# Side-chain edits in a minibinder against a cyanobacterial ferredoxin

The target was a [2Fe-2S] ferredoxin from Cyanophyceae.

Target sequence: MASSYQVRLYNQAEGIDKTFEVPDATSILETAEEQGMELPYSCRQGICSTCTVKTILQGRGYANEGEVDQSEGSALSEEQIAQGYVLICIAHPLSNCVFETHKEVEVLN

Starting binder sequence: DLYDELYDAYLEYREKILNASSKEEALKILILFQKDFFRIIDRYEEELIRDIHSRRERRRLRKYYKKEYEEYFNYFFNKLKEVVYNKFNQ

This is the structural model for those sequences.
């Protein structure tokens, strides 16, 4: 039962705007690296916050937009998860998603 | 040993934070600590599993060390965050 979702990674300051399909067996970070992207990471295990991105909530065209399974990670609080922060090194999309990258500083404030 | 290397890294980064002139600089130092912490972990793990040839034992070892790494990371990282907060007060 393989599925995939479109994920768009965006960051104007970093010159990033890429959209690609993420299969359910692969993390968002791993898939992005296969596309030749260089994104921040440290642990790759969900223990730290280096790979943090933030959902860009558009609310149009998709049910459950921005939904991910990041249950393997522990670095983000429930409040931060509710605010749309995602650990892409271990996150799997459950819907089409749009994220702004390079958001670690926001979860460390 | 691993703990001693991580503690030394913690002390180094604590000093860098105490010498930082802004919260922005201190947060960059926190980000670098995460990278250095896991660079040390990666080196240690690579050395440790080199002599273990059983896939089953490698998995067991990695699971065991992941829990320990998480405990050490949370301990040291939270202490560094506290230093940043106390120095630069929200």
């Amino acid at each position: 039962m393989a599925s995939s979702y479109q994920v768009r990674l965006y960051n104007q300051a970093e010159g990033i705007d890429k959209t690609f399909e993420v299969p359910d067996a692969t993390s968002i970070l791993e898939t992005a690296e296969e596309q030749g992207m260089e994104l921040p990471y440290s642990c790759r295990q969900g223990i730290c916050s280096t790979c943090t991105v933030k959902t860009i909530l558009q609310g149009r065209g998709y049910a459950n937009e921005g939904e991910v399974d990041q249950s393997e990670g522990s670095a983000l609080s429930e409040e931060q998860i509710a605010q749309g922060y995602v650990l892409i090194c271990i996150a799997h999309p459950l819907s089409n998603c749009v994220f702004e990258t390079h958001k670690e500083v926001e979860v460390l404030n | 040993d691993l703990y001693d290397e991580l503690y030394d890294a913690y002390l180094e980064y604590r000093e860098k934070i105490l010498n930082a002139s802004s919260k922005e600089e201190a947060l960059k130092i926190l980000i670098l600590f995460q990278k250095d912490f896991f660079r040390i972990i990666d080196r240690y793990e690579e050395e440790l599993i080199r002599d273990i040839h059983s896939r089953r034992e490698r998995r067991r070892l990695r699971k065991y060390y992941k829990k320990e790494y998480e405990e050490y990371f949370n301990y040291f990282f939270n202490k560094l965050k506290e230093v940043v907060y106390n120095k630069f007060n929200q």

All structures and binding effects described here were predicted rather than measured.

## 1. K35Y

With K35Y introduced, the binder's predicted affinity rose. In binder helix 2, K35 had only grazed target Y41, S42 and T50. The tyrosine settled against S42 and T50, and the backbone of binder Q34 gained a hydrogen bond to S42. A rigid ring probably covered these small loop residues better than a flexible lysine. This variant became the working design.

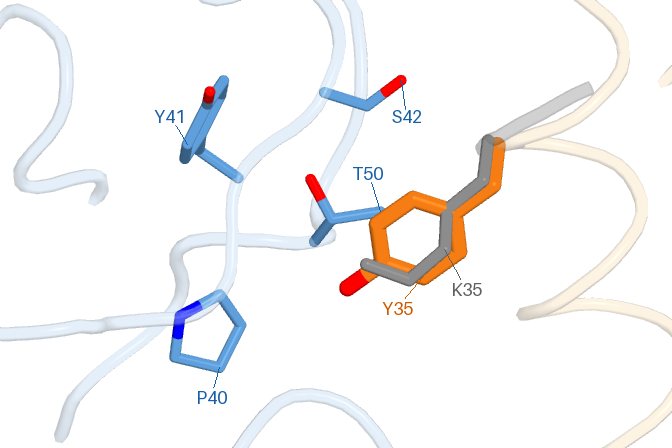
K35Y beside target P40, Y41, S42 and T50, with the old side chain gray, the new one orange and target residues blue. These views use one predicted model apiece and draw its polar contacts as dashes; the discussion ignores those that don't recur across predictions.

## 2. I31H + K66H + F73M

The model indicated that I31H + K66H + F73M greatly diminished binding, and it could not place the variant reliably. In helix 2, binder I31 had rested on target E104 and L108. In helix 3, K66 had engaged target Q45 and I47, while F73 covered I47 and C48. Both helices were disturbed, so no single edit could be blamed.

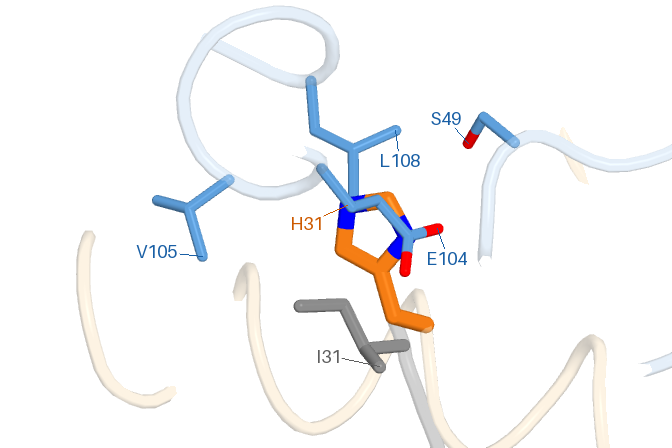
I31H, laid onto the earlier design's pose, with target S49, E104, V105 and L108.

## 3. L27F + L30Y + Q34N

The predicted affinity of L27F + L30Y + Q34N sank far below that of the working design. The new helix 2 rings both lay against target L108. The shorter N34 hydrogen-bonded to target S42 and T50, giving up glutamine's bonds to S49 and E104, and binder K23 lost its bond to target N109. The added aromatic contact did not rescue the combination, whose decisive edit remained unclear.

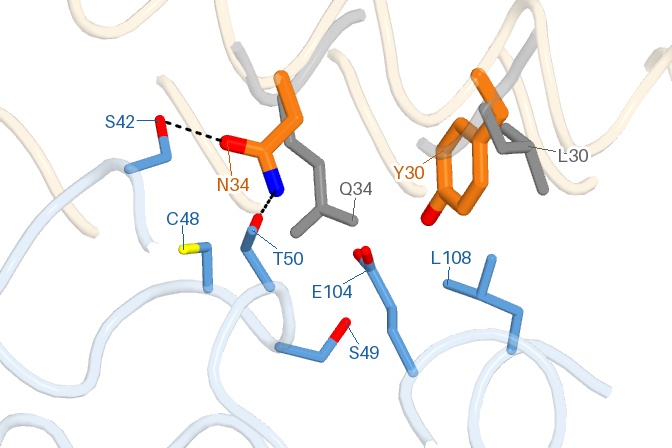
Q34N and L30Y with target S42, C48, S49, T50, E104 and L108.

## 4. Y85H

In silico, Y85H left affinity about the same. Neither ring at this helix 3 position touched the target consistently, which may explain the tolerance. Binder I31 gained contact with target V105, and binder K66 bonded to the backbone of target E72, without evident benefit. The working design kept Y85.

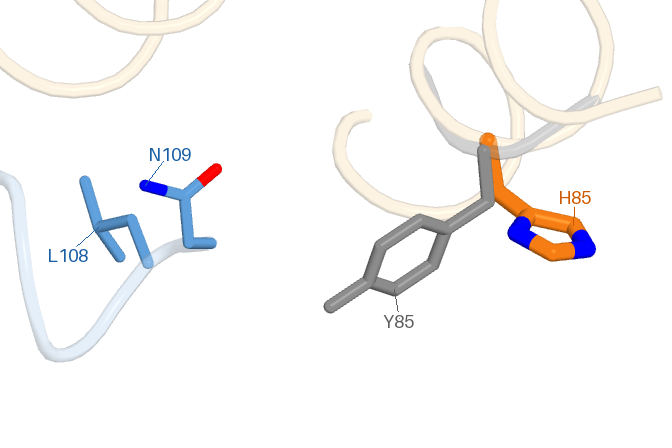
Y85H near target L108 and N109.

## 5. L30R + Y35Q + F73V

For L30R + Y35Q + F73V, computed binding was much lower. Binder R30 only skimmed target L108 and N109, Q35 scarcely reached S42, and V73 held I47 but not C48. Binder L27 also came away from target L108, and the hydrogen bonds from binder K23 and the Q34 backbone disappeared. Removing both rings plausibly left the target's loop poorly covered.

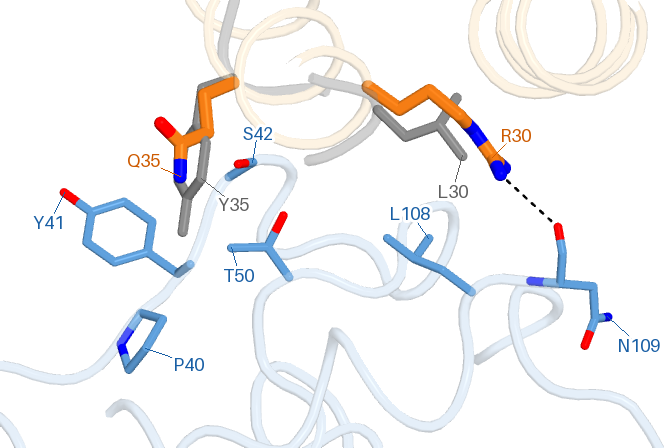
Y35Q and L30R with target P40, Y41, S42, T50, L108 and N109.

## 6. F38S + Y69W + F73H

With F38S + Y69W + F73H engineered into the binder, the target was predicted to find it a far looser partner. Binder F38, in helix 2, had covered target C43, I47 and C48. Serine instead hydrogen-bonded to S42 and the C43 backbone. Binder H73 stayed against I47 and C48 and bonded to the I47 backbone, while W69 remained as peripheral as tyrosine. The new bonds apparently could not make up for lost hydrophobic surface.

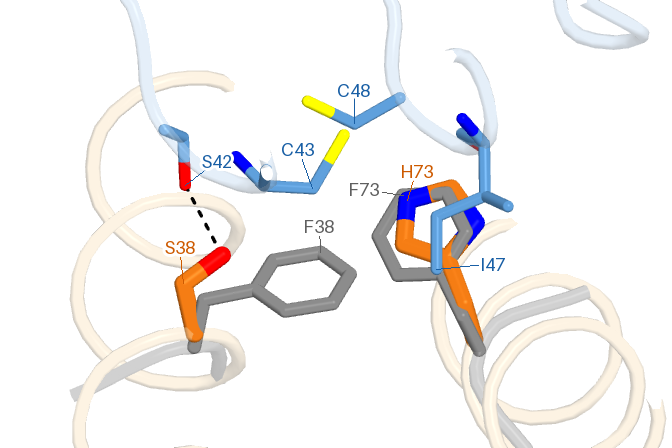
F38S and F73H with target S42, C43, I47 and C48.

## 7. R62Y

According to the model, R62Y had little effect on binding. The helix 3 arginine had leaned on target Q45, which tyrosine only brushed, and binder L27 gained contact with target N109. The arginine contact seemed to contribute little, and the edit was not retained.

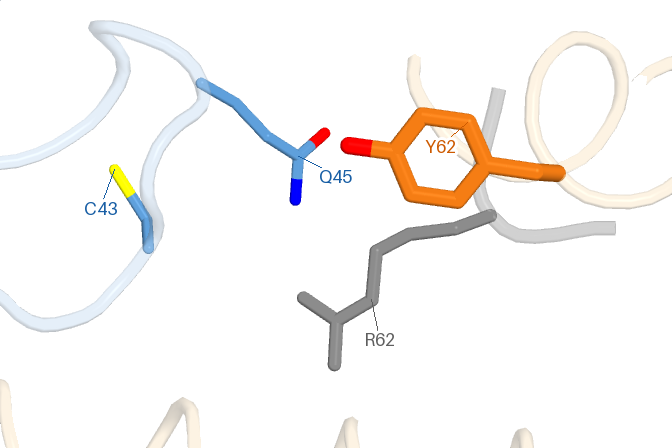
R62Y near target C43 and Q45.

## 8. I41F + N74Y + F77K

The I41F + N74Y + F77K variant's expected affinity dropped far below the working design's, and no dependable complex emerged. Binder I41 and N74 had made no lasting target contact, whereas F77, in helix 3, had lain against target L108. A charged lysine may have suited that leucine poorly, or the added rings may have crowded the binder's own helices.

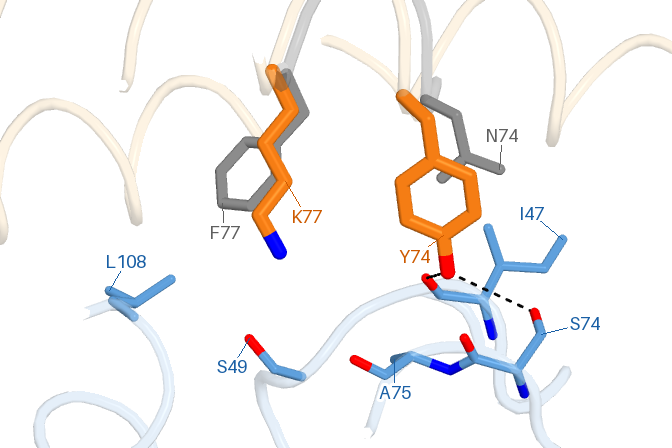
N74Y and F77K with target I47, S49, S74, A75 and L108.

## 9. F38E + R62D + F73Y

In silico, F38E + R62D + F73Y sharply lowered affinity and left the binding position uncertain. Both binder phenylalanines over target I47 and C48 gave way to more polar residues, and an aspartate replaced the arginine beside target Q45. Burying a carboxylate is costly, and the acidic target may also have repelled the added negative charge, although neither effect was isolated.

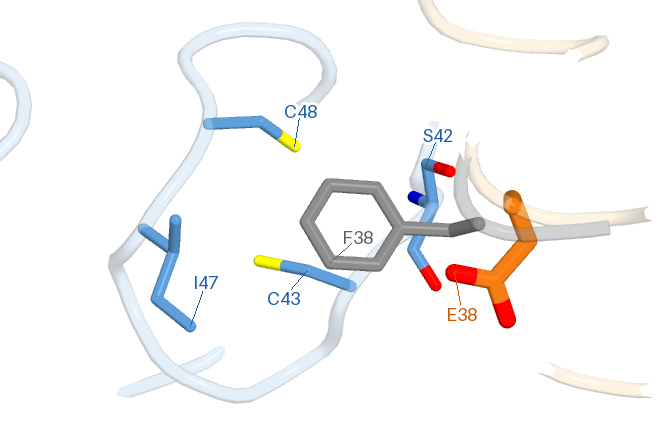
F38E, laid onto the earlier design's pose, with target S42, C43, I47 and C48.

## 10. L27W + Q34I + F73M

For L27W + Q34I + F73M, predicted binding was far lower, with no trustworthy arrangement of the partners. The edits enlarged the binder residue beside target L108, removed the amide that had bonded to target S49 and E104, and took a ring from above target I47 and C48. All the replacements were hydrophobic, suggesting that hydrophobicity alone was insufficient.

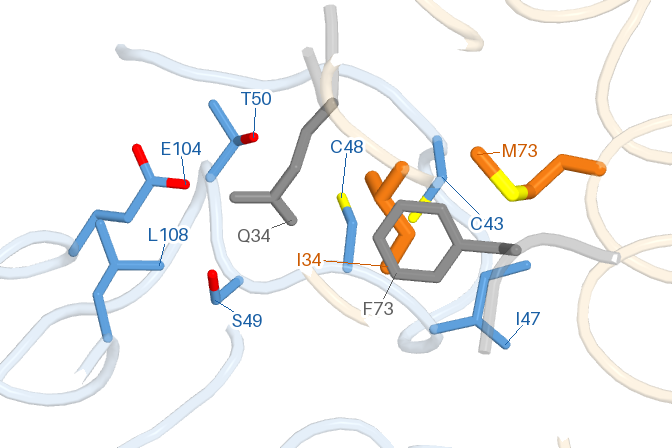
Q34I and F73M with target C43, I47, C48, S49, T50, E104 and L108.

## 11. F77L

With F77L introduced, modelled affinity held roughly steady. The smaller leucine only just reached target L108, while binder L27 gained contact with target V105 and N109. A ring therefore seemed dispensable here when the replacement was nonpolar. The working design nevertheless kept F77.

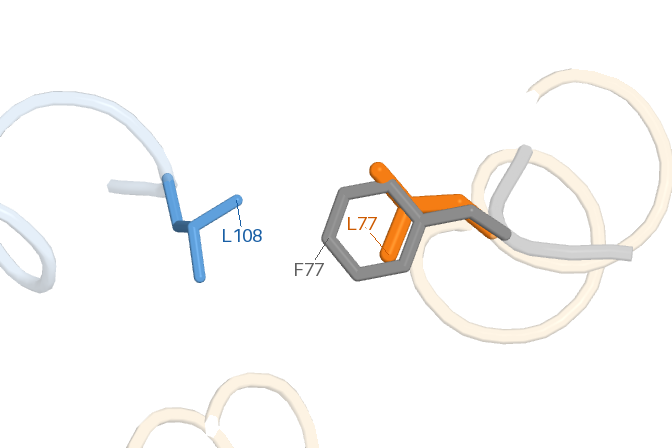
F77L beside target L108.

## 12. Q34R + Y35L + F38Y

Once Q34R + Y35L + F38Y was built in, the binder was predicted to be a much looser partner, and its placement became unreliable. These neighbouring helix 2 positions had together covered target S42, C43 and I47 through T50. A long charged side chain, a lost ring and an added hydroxyl could each have upset that fit.

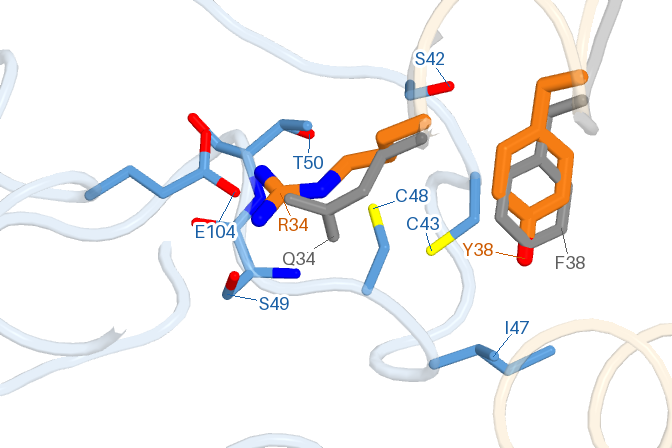
Q34R and F38Y, laid onto the earlier design's pose, with target S42, C43, I47, C48, S49, T50 and E104.

## 13. Q34F + Y35M + E70Y

The model suggested that Q34F + Y35M + E70Y severely weakened binding, and it settled on no convincing complex. Besides removing the binder's Q34 amide and Y35 ring, the edits replaced E70 in helix 3, which had touched target I47 and hydrogen-bonded to target S74. Their individual costs could not be separated.

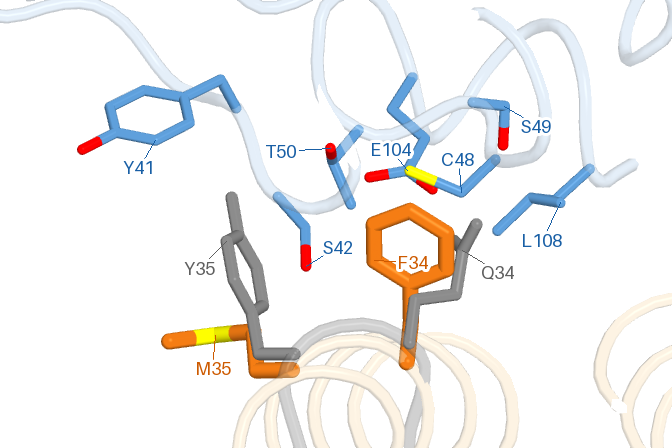
Q34F and Y35M, laid onto the earlier design's pose, with target Y41, S42, C48, S49, T50, E104 and L108.

## 14. Q34F

The Q34F variant's predicted affinity stayed about level with the working design's. Phenylalanine gave up the hydrogen bonds to target S49 and E104 but lay against C48 and L108. Binder L27 and L30 gained contact with target N109 and L108, respectively, while binder K23 lost its bond to N109. Nonpolar contact apparently offset the missing bonds, implicating Y35M, E70Y or the combination in the preceding loss. Q34 was retained.

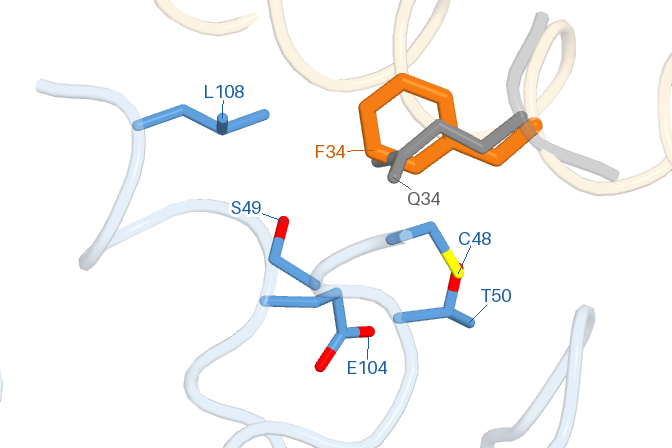
Q34F with target C48, S49, T50, E104 and L108.

## 15. F73N

In silico, F73N lowered affinity. Asparagine hydrogen-bonded to the backbone of target I47 but surrendered the ring's contact with I47 and C48. Binder K66 also left I47, and binder Q34 lost bonds to target S42 and S49. This isolated edit suggested that the site rewarded broad nonpolar coverage over a hydrogen bond. F73 stayed.

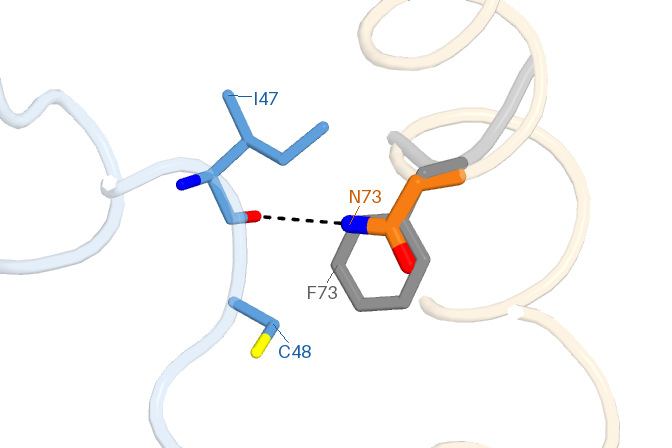
F73N beside target I47 and C48.

## 16. A9L + K28R + I29L

For A9L + K28R + I29L, predicted binding was higher. Binder K28 had made no lasting target contact, but arginine reached from helix 2 to target V105. Binder L27 gained contact with target V105 and N109, and binder L30 closed onto L108. L9, in helix 1, and L29 stayed off the interface and may have adjusted the binder's core. No edit could be credited alone, and all were carried forward.

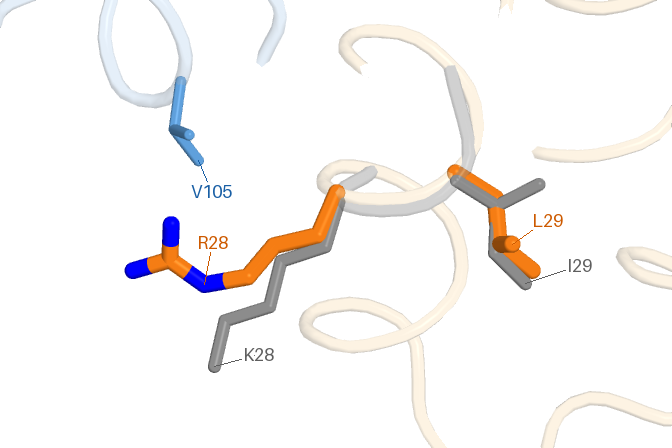
K28R and I29L near target V105.

## The resulting design

The best design combined K35Y with A9L + K28R + I29L. It was predicted to bind better than the starting sequence, through a confidently modelled interface.

Final binder sequence: DLYDELYDLYLEYREKILNASSKEEALRLLILFQYDFFRIIDRYEEELIRDIHSRRERRRLRKYYKKEYEEYFNYFFNKLKEVVYNKFNQ

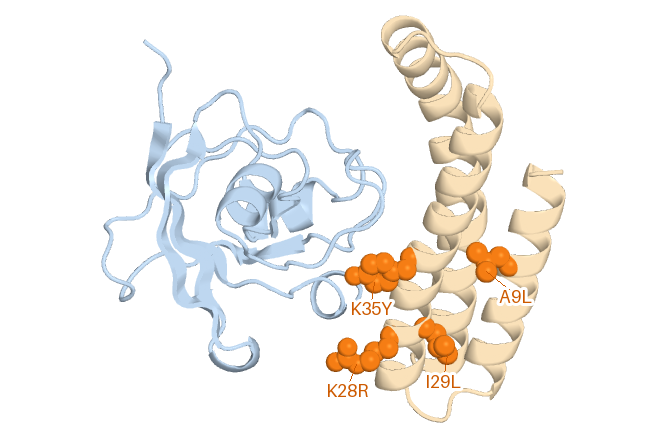
The final complex, with the target pale blue, the binder pale orange and side chains that differ from the start as orange spheres.

## What the predictions favored

At the target's loop, the predictions favored aromatic cover: binder Y35 against S42 and T50, F38 over C43, I47 and C48, and F73 over I47 and C48. Single edits supported Y35 and F73, whereas F38 was changed only in combinations. Binder position 34 accepted either a hydrogen-bonding glutamine or a nonpolar phenylalanine. Binder K66 and E70 flanked target I47, with E70 bonding to target S74.

Around the target's C-terminal helix, the favored design placed nonpolar L27, L30, I31 and F77 against L108, with R28 reaching V105. Binder positions 62, 77 and 85 each tolerated the single substitution tested, although Y85 bonded to the target's L108 backbone in the final model.

The predictions argued against trading the rings over the loop for small polar or acidic side chains, even when new hydrogen bonds formed. They also disfavored changing several contact residues at once, since every such variant fared far worse.